Substitutions at the interface between a nanobody and a HicB-like antitoxin

The target was a HicB-like antitoxin domain-containing protein from Chloroflexota, or possibly one domain of it: MDFAKILQSKLEADGSMRHILLYTDEDGAWCASVPSLPGCHSQGATREETLVNIKEAIALYVEALKEDGVPVPDEPEIMVLEQV

The starting binder was a nanobody: QVQLQESGGGTVQPGGSLKLSCSAAPEISFSRQSMGWFRQAPGQEREFVAGIGSSGRIKYYADSVKGRFTISRDNAMNAVYLQMNSVKAEDTAVYYCAASKRSFLIAFPKYYDYWGQGTQVTVSS

Predicted complex (target, then binder):
Amino acid sequence: MDFAKILQSKLEADGSMRHILLYTDEDGAWCASVPSLPGCHSQGATREETLVNIKEAIALYVEALKEDGVPVPDEPEIMVLEQV
Amino acid sequence: QVQLQESGGGTVQPGGSLKLSCSAAPEISFSRQSMGWFRQAPGQEREFVAGIGSSGRIKYYADSVKGRFTISRDNAMNAVYLQMNSVKAEDTAVYYCAASKRSFLIAFPKYYDYWGQGTQVTVSS
């Protein structure tokens, strides 16, 4: 993943703030991932649509964790992108 | 409704490689679907292995397979693949291909709408 094209943002979902990684793919579609929730991702035609989609995805992800009796991960206060 | 068919399963030695394929009937297109591979060992719940977004740029792997397995798609061939390298005994399972109607990829089976019948992978010496 090319970190030069990744935007880090925070989004309120599930009643708390979550760090979101936003980026575009080679077709120009917007993508998002939630580092604190492994396997939670979204896509959209615009940045705004992608944020709406990732908010919904977070809610569904958290619902699945609760149904399985798994603790919902807390969001770290600080998150840093490092190129290694 | 999308019909999925896995192929490529079989027996492989530890440390070996195997490539799984997932296809749909030719009149059905994967190009708008997020796709995933899941697996289920005897006595275990179905677990996420790898997922791929509709464009192929979003890829996500379970920690247990990261660095060993690669998911890919070929929309012209209407196919999704799972390249399994450096396989281990714990990779023994029935592997399932799945597709989601949703615009997002989530690593939980309940959010996938279409499933294949599964292909057995057995890792033994």

The site combined a strand (H41 to Q43), the loop before it (P38 to C40), a helical face (N53 to D68) and a patch around Y23 and D25. The nanobody's CDR3 paired with the strand through its backbone and laid F104, I106, F108 and Y111 against the helix, while CDR2 reached the loop, strand and patch. Numbering is sequential along each chain and follows no antibody scheme. All structures and binding changes were computed, and none was measured experimentally. Each step was compared with the reference, the best design up to that point.

Step 1 combined G53A and Y60N, and predicted binding was weaker. In the starting nanobody, G53 had only grazed target Q43, while Y60 had rested on target P38 and G39. The variant could not be placed reliably, so loss of the aromatic ring was only one possible cause.

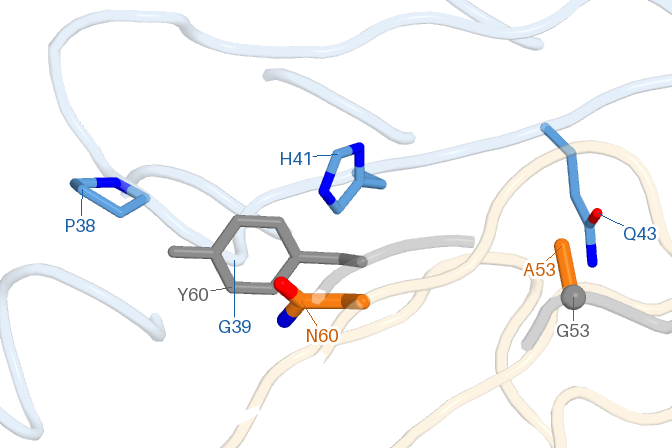
Y60N and G53A near target P38, G39, H41 and Q43, with old side chains in gray, new ones in orange and target residues in blue. Dashes in these pictures mark polar contacts in a single prediction; the text goes by what most predictions agree on, which may be fewer bonds.

Step 2, A107P, made predicted binding much stronger and gave a new reference. Alanine had formed a backbone hydrogen bond with target G39. Proline, which has no amide hydrogen, gave up that bond but stayed against G39 and also reached target Y61. Binder I106 shifted its contacts from target A57 to C40 and Y61. The added packing, perhaps with a stiffer CDR3, apparently outweighed the lost bond.

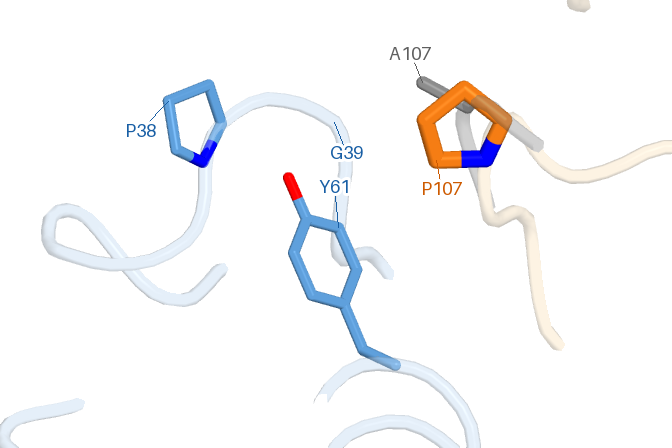
A107P beside target P38, G39 and Y61.

With Y60I and I106V in step 3, predicted binding weakened. Binder I60 touched target G39 and H41 but no longer P38, and the shorter V106 lost target L60. Binder Y111 also lost its packing against target A64. Thinner coverage of either the loop or the helix could have been responsible.

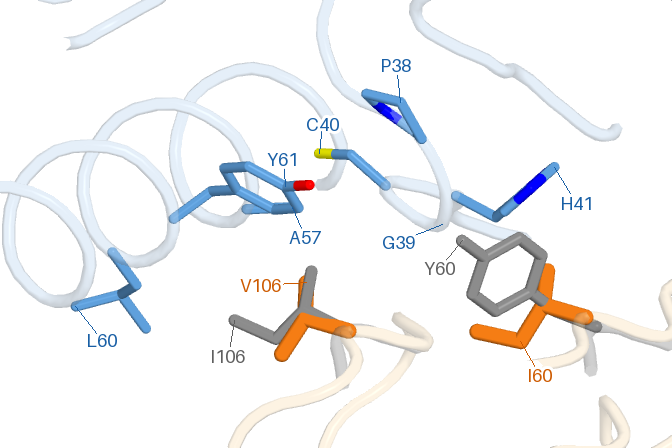
I106V and Y60I with target P38 to H41, A57, L60 and Y61.

Step 4 introduced G53S, Y60L and K110F, and predicted binding was much weaker. The substitutions removed the ring lying on the target loop and the lysine's salt bridge to target E67. No dependable model of the complex emerged, and their effects could not be separated.

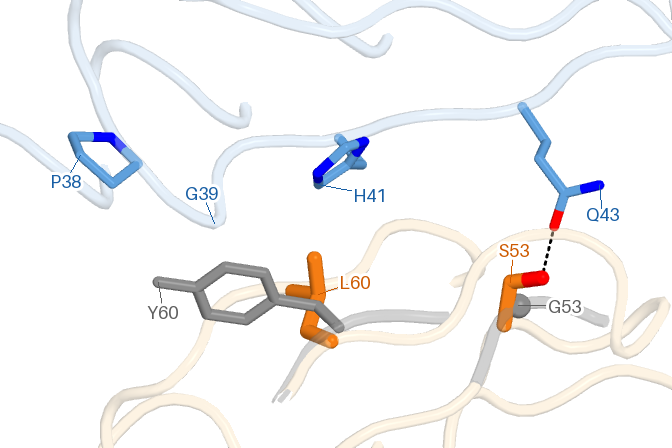
Y60L and G53S near target P38, G39, H41 and Q43.

R57Y, I106L and K110R, in step 5, strengthened predicted binding and were carried forward. Binder Y57 exchanged a salt bridge with target D27 for broader packing over M1, Y23, D25 and E26. L106 kept the isoleucine's contacts and added target A57. R110 retained the bridge to target E67, formed another with D68 and lay against A64, as suits a broad guanidinium group facing adjacent acids. Any of these could have supplied the gain.

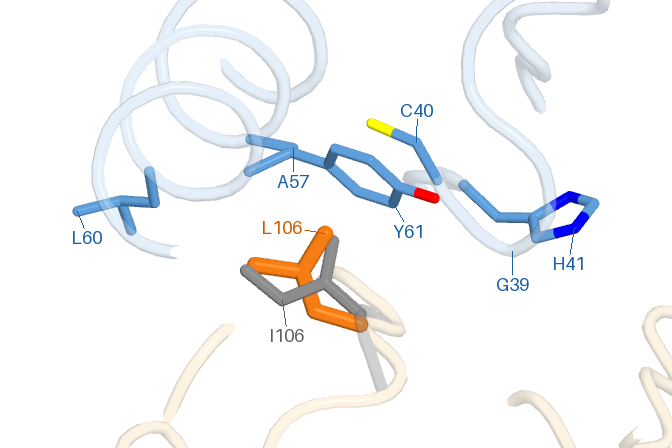
I106L among target G39, C40, H41, A57, L60 and Y61.

Step 6 tested G53Y alone and gave weaker predicted binding. Where glycine had made almost no contact, tyrosine hydrogen-bonded to target H41 and the backbone of A32, and packed against H41. However, binder S54 and I58 both lost contacts with target Q43, suggesting that the large ring gained its place at its neighbours' expense.

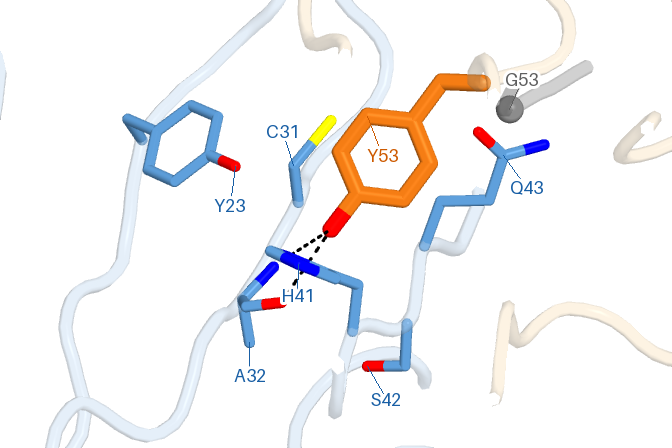
G53Y with target Y23, C31, A32 and H41 to Q43.

After L105T in step 7, predicted binding was weaker. The backbone hydrogen bond with target H41 survived, but the leucine's packing on that residue did not. The short, polar threonine probably covered the strand less well.

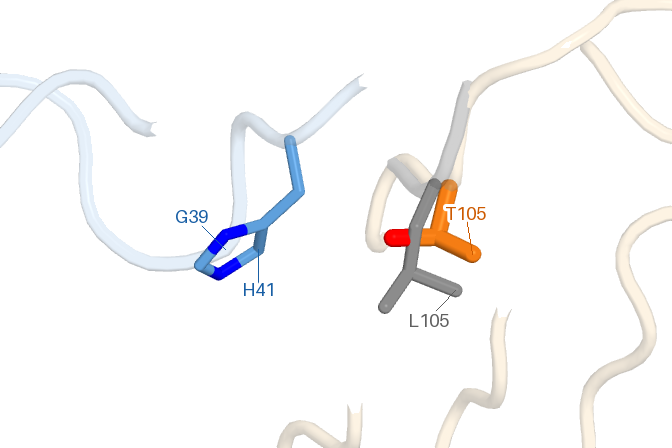
L105T beside target G39 and H41.

Step 8 paired S100G with Y111F, and its stronger predicted binding made it the reference. Binder position 100 had no consistent target contact before or after. F111 remained on target L60 and A64 without the tyrosine's hydrogen bond to the L60 backbone. Elsewhere, binder S103 gained packing on target N53, and R102 lost a salt bridge to target E56. These contacts did not clearly explain the gain, although the hydroxyl was evidently dispensable in this combination.

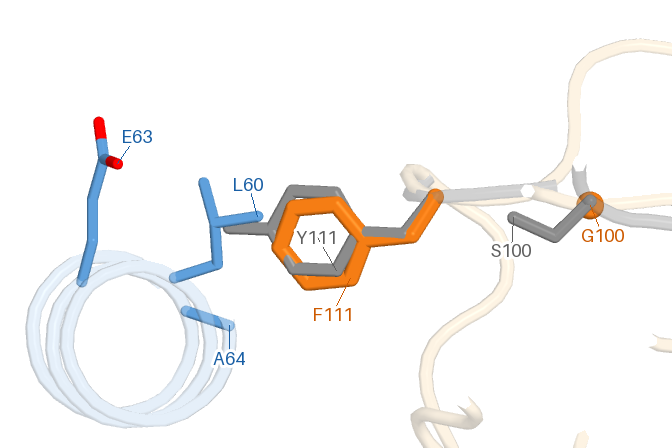
Y111F and S100G with target L60, E63 and A64.

S103D, in step 9, weakened predicted binding greatly. Aspartate preserved the backbone pairing with target Q43 but packed on Q43 in place of N53. A hydrogen bond from binder S55 to target Q43 and the restored bridge from R102 to target E56 did not compensate. A carboxylate may have been costly to bury here, particularly near an acidic helix.

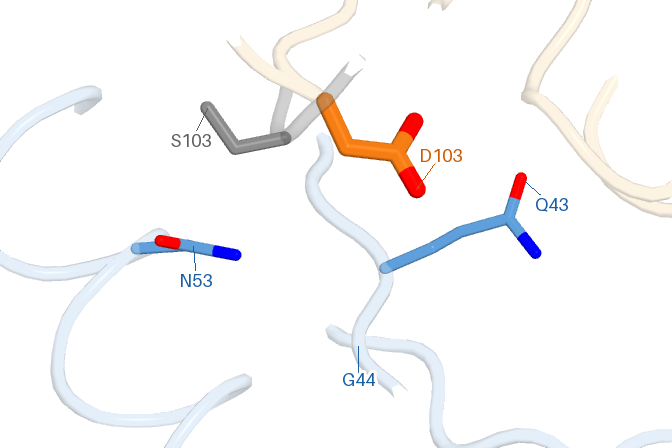
S103D beside target Q43, G44 and N53.

Step 10 made the single substitution F108T, and predicted binding was far weaker. Phenylalanine had covered target Y61, A64 and L65, and without it the nanobody had no well-defined placement. This hydrophobic part of the helix appeared to need more nonpolar surface than threonine offered.

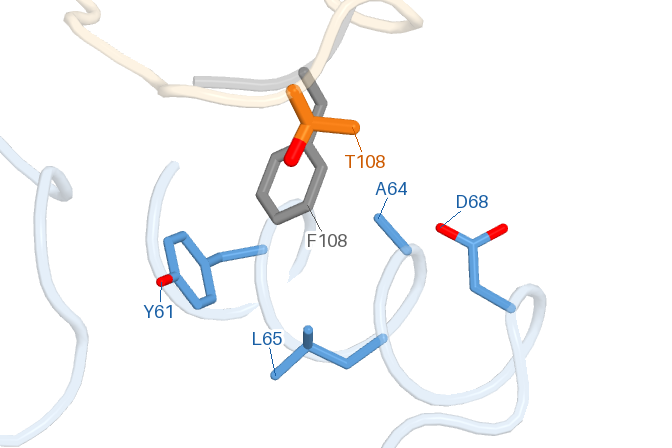
F108T with target Y61, A64, L65 and D68.

In step 11, S54L, Y57G and P109E together produced stronger predicted binding and were retained. Serine had hydrogen-bonded to target Q43, whereas L54 both packed against it and made a backbone hydrogen bond. G57 surrendered the tyrosine's broad packing but bonded to target Y23 through its backbone. Binder position 109 had no lasting target contact in either form. CDR2 may have settled more closely, although no substitution was tested alone.

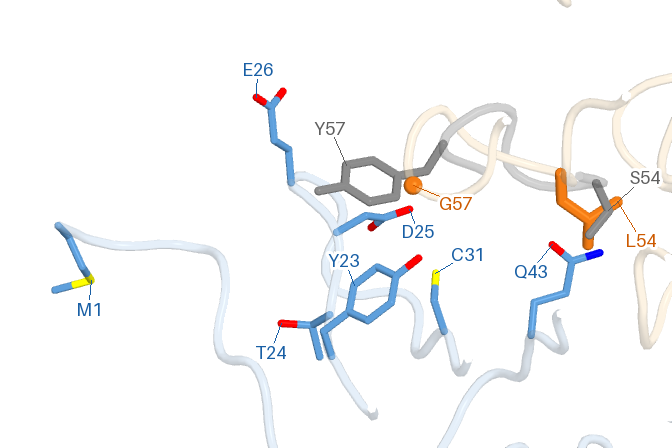
Y57G and S54L with target M1, Y23 to E26, C31 and Q43.

Step 12 combined L105Q, L106H and R110V, leaving predicted binding much weaker. Polar residues replaced the leucine paired with target H41 and the leucine lodged against C40, A57 and Y61, while valine could not form salt bridges to target E67 and D68. Each change was plausibly harmful, but the modelled complex was too uncertain to show new contacts.

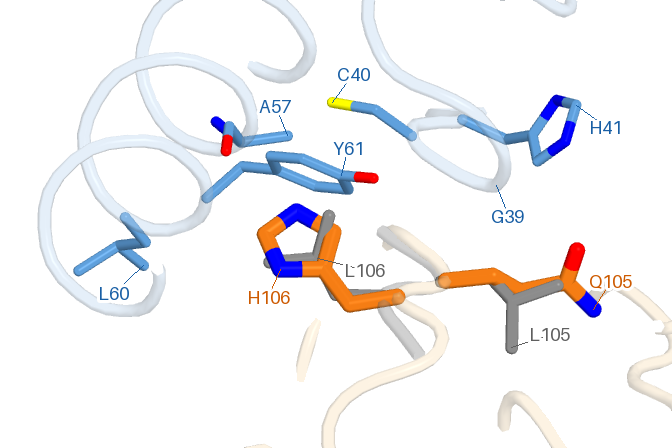
L106H and L105Q with target G39 to H41, A57, L60 and Y61.

For G57A and Y60R in step 13, predicted binding was far weaker. The reference had used these positions to bond with target Y23 and to cover P38 and G39, and the variant found no reliable orientation. A flexible, charged arginine may have been a poor replacement for the ring, though alanine could also have contributed.

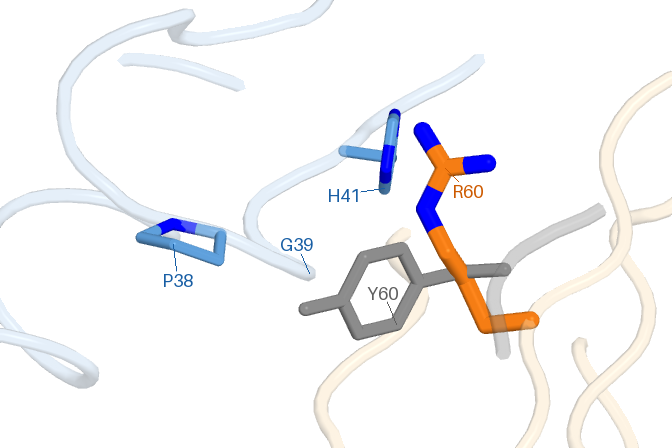
Y60R beside target P38, G39 and H41.

Step 14 brought G57N, F108Y and F111Y, and predicted binding weakened sharply. Binder N57 engaged target D25 instead of Y23. Y108 lost target L65, and Y111 regained the bond to the target L60 backbone but lost A64. Binder L106 also lost target A57, and R102 its bond to target Q43. The added hydroxyls may have disturbed the fit along the helix.

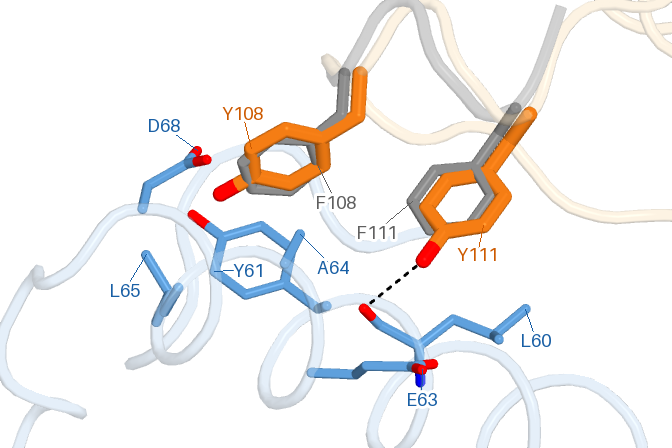
F108Y and F111Y against target L60, Y61, E63, A64, L65 and D68.

Y60E with F108Y, in step 15, gave much weaker predicted binding. Binder E60 hydrogen-bonded to target H41 but left P38, Y108 again failed to contact target L65, and G57 lost its bond to target Y23. The repeated loss of L65 suggested that this patch preferred phenylalanine, although F108Y was never isolated.

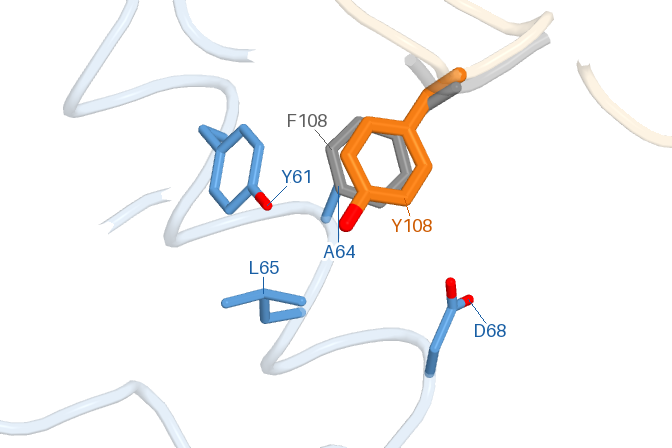
F108Y with target Y61, A64, L65 and D68.

Step 16, G57S, left predicted binding essentially unchanged, and the reference kept its glycine. Serine lost the backbone bond to target Y23 and only brushed Y23 and D25, while binder L105 recovered packing on target H41 that the reference lacked. The bond to Y23 therefore seemed not to be essential.

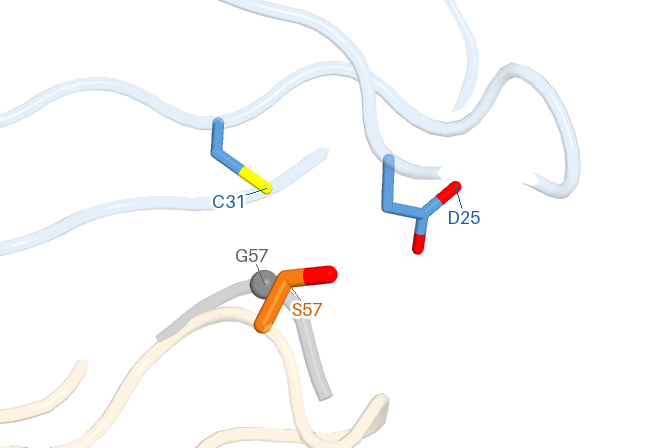
G57S near target D25 and C31.

Step 17 introduced Y60R, S103F and L106F, and predicted binding was much weaker. Binder S103 had fitted beside target Q43 and N53, and L106 against target C40, A57 and Y61. Phenylalanine may have crowded either site, and the ring over target P38 and G39 was also gone. Without a trustworthy placement of the variant, the cause remained unresolved.

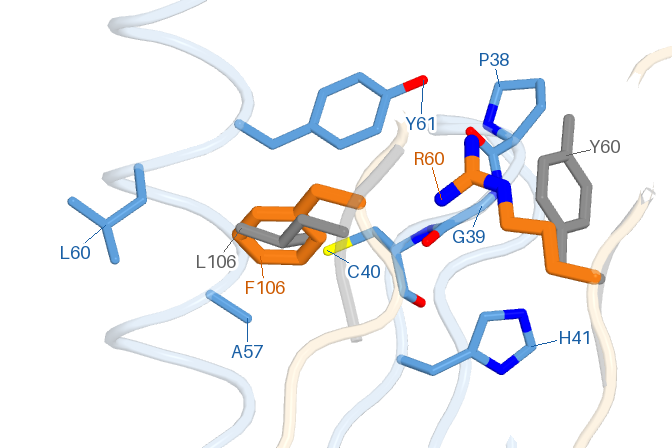
L106F and Y60R, laid onto the reference's pose, with target P38 to H41, A57, L60 and Y61.

The best design overall was the one from step 11: QVQLQESGGGTVQPGGSLKLSCSAAPEISFSRQSMGWFRQAPGQEREFVAGIGLSGGIKYYADSVKGRFTISRDNAMNAVYLQMNSVKAEDTAVYYCAAGKRSFLLPFERFYDYWGQGTQVTVSS

It differed from the start by S54L, R57G, S100G, I106L, A107P, P109E, K110R and Y111F. Its predicted binding was much stronger than that of the starting nanobody, and its interface was modelled with confidence.

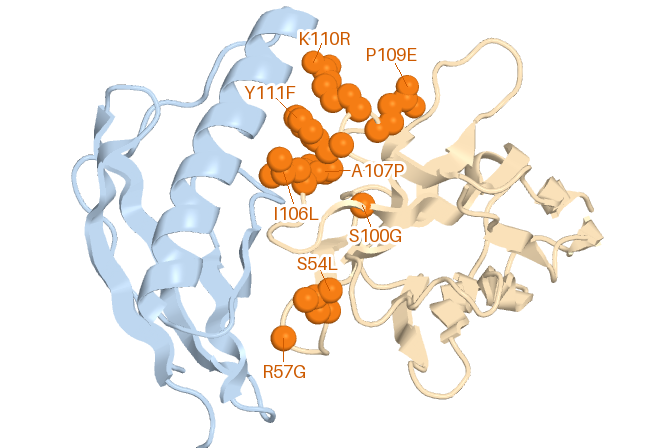
The final complex, with the target in pale blue, the binder in pale orange and side chains that differ from the start as orange spheres.

The predictions favored a binder whose CDR3 paired with target Q43 and H41 through the backbones of residues 103 and 105, with a small neutral serine at the first and leucine at the second. Against the target helix and adjoining loop they favored a nonpolar surface of F104, L106, P107, F108 and F111, with R110 at its edge meeting target E67 and D68. Proline at 107 was the only gain traced to a single substitution. In CDR2, the favored design kept I58 on the strand and Y60 over target P38 and G39, placed L54 against target Q43, and accepted glycine or serine at 57.

The clearest things to avoid in the binder were aspartate at 103, threonine at 105 or 108, and tyrosine at 53. Every variant that replaced Y60 or placed tyrosine at 108 also had weaker predicted binding, though always alongside other substitutions. In general, the predictions favored preserving close nonpolar packing over adding hydrogen bonds at its expense.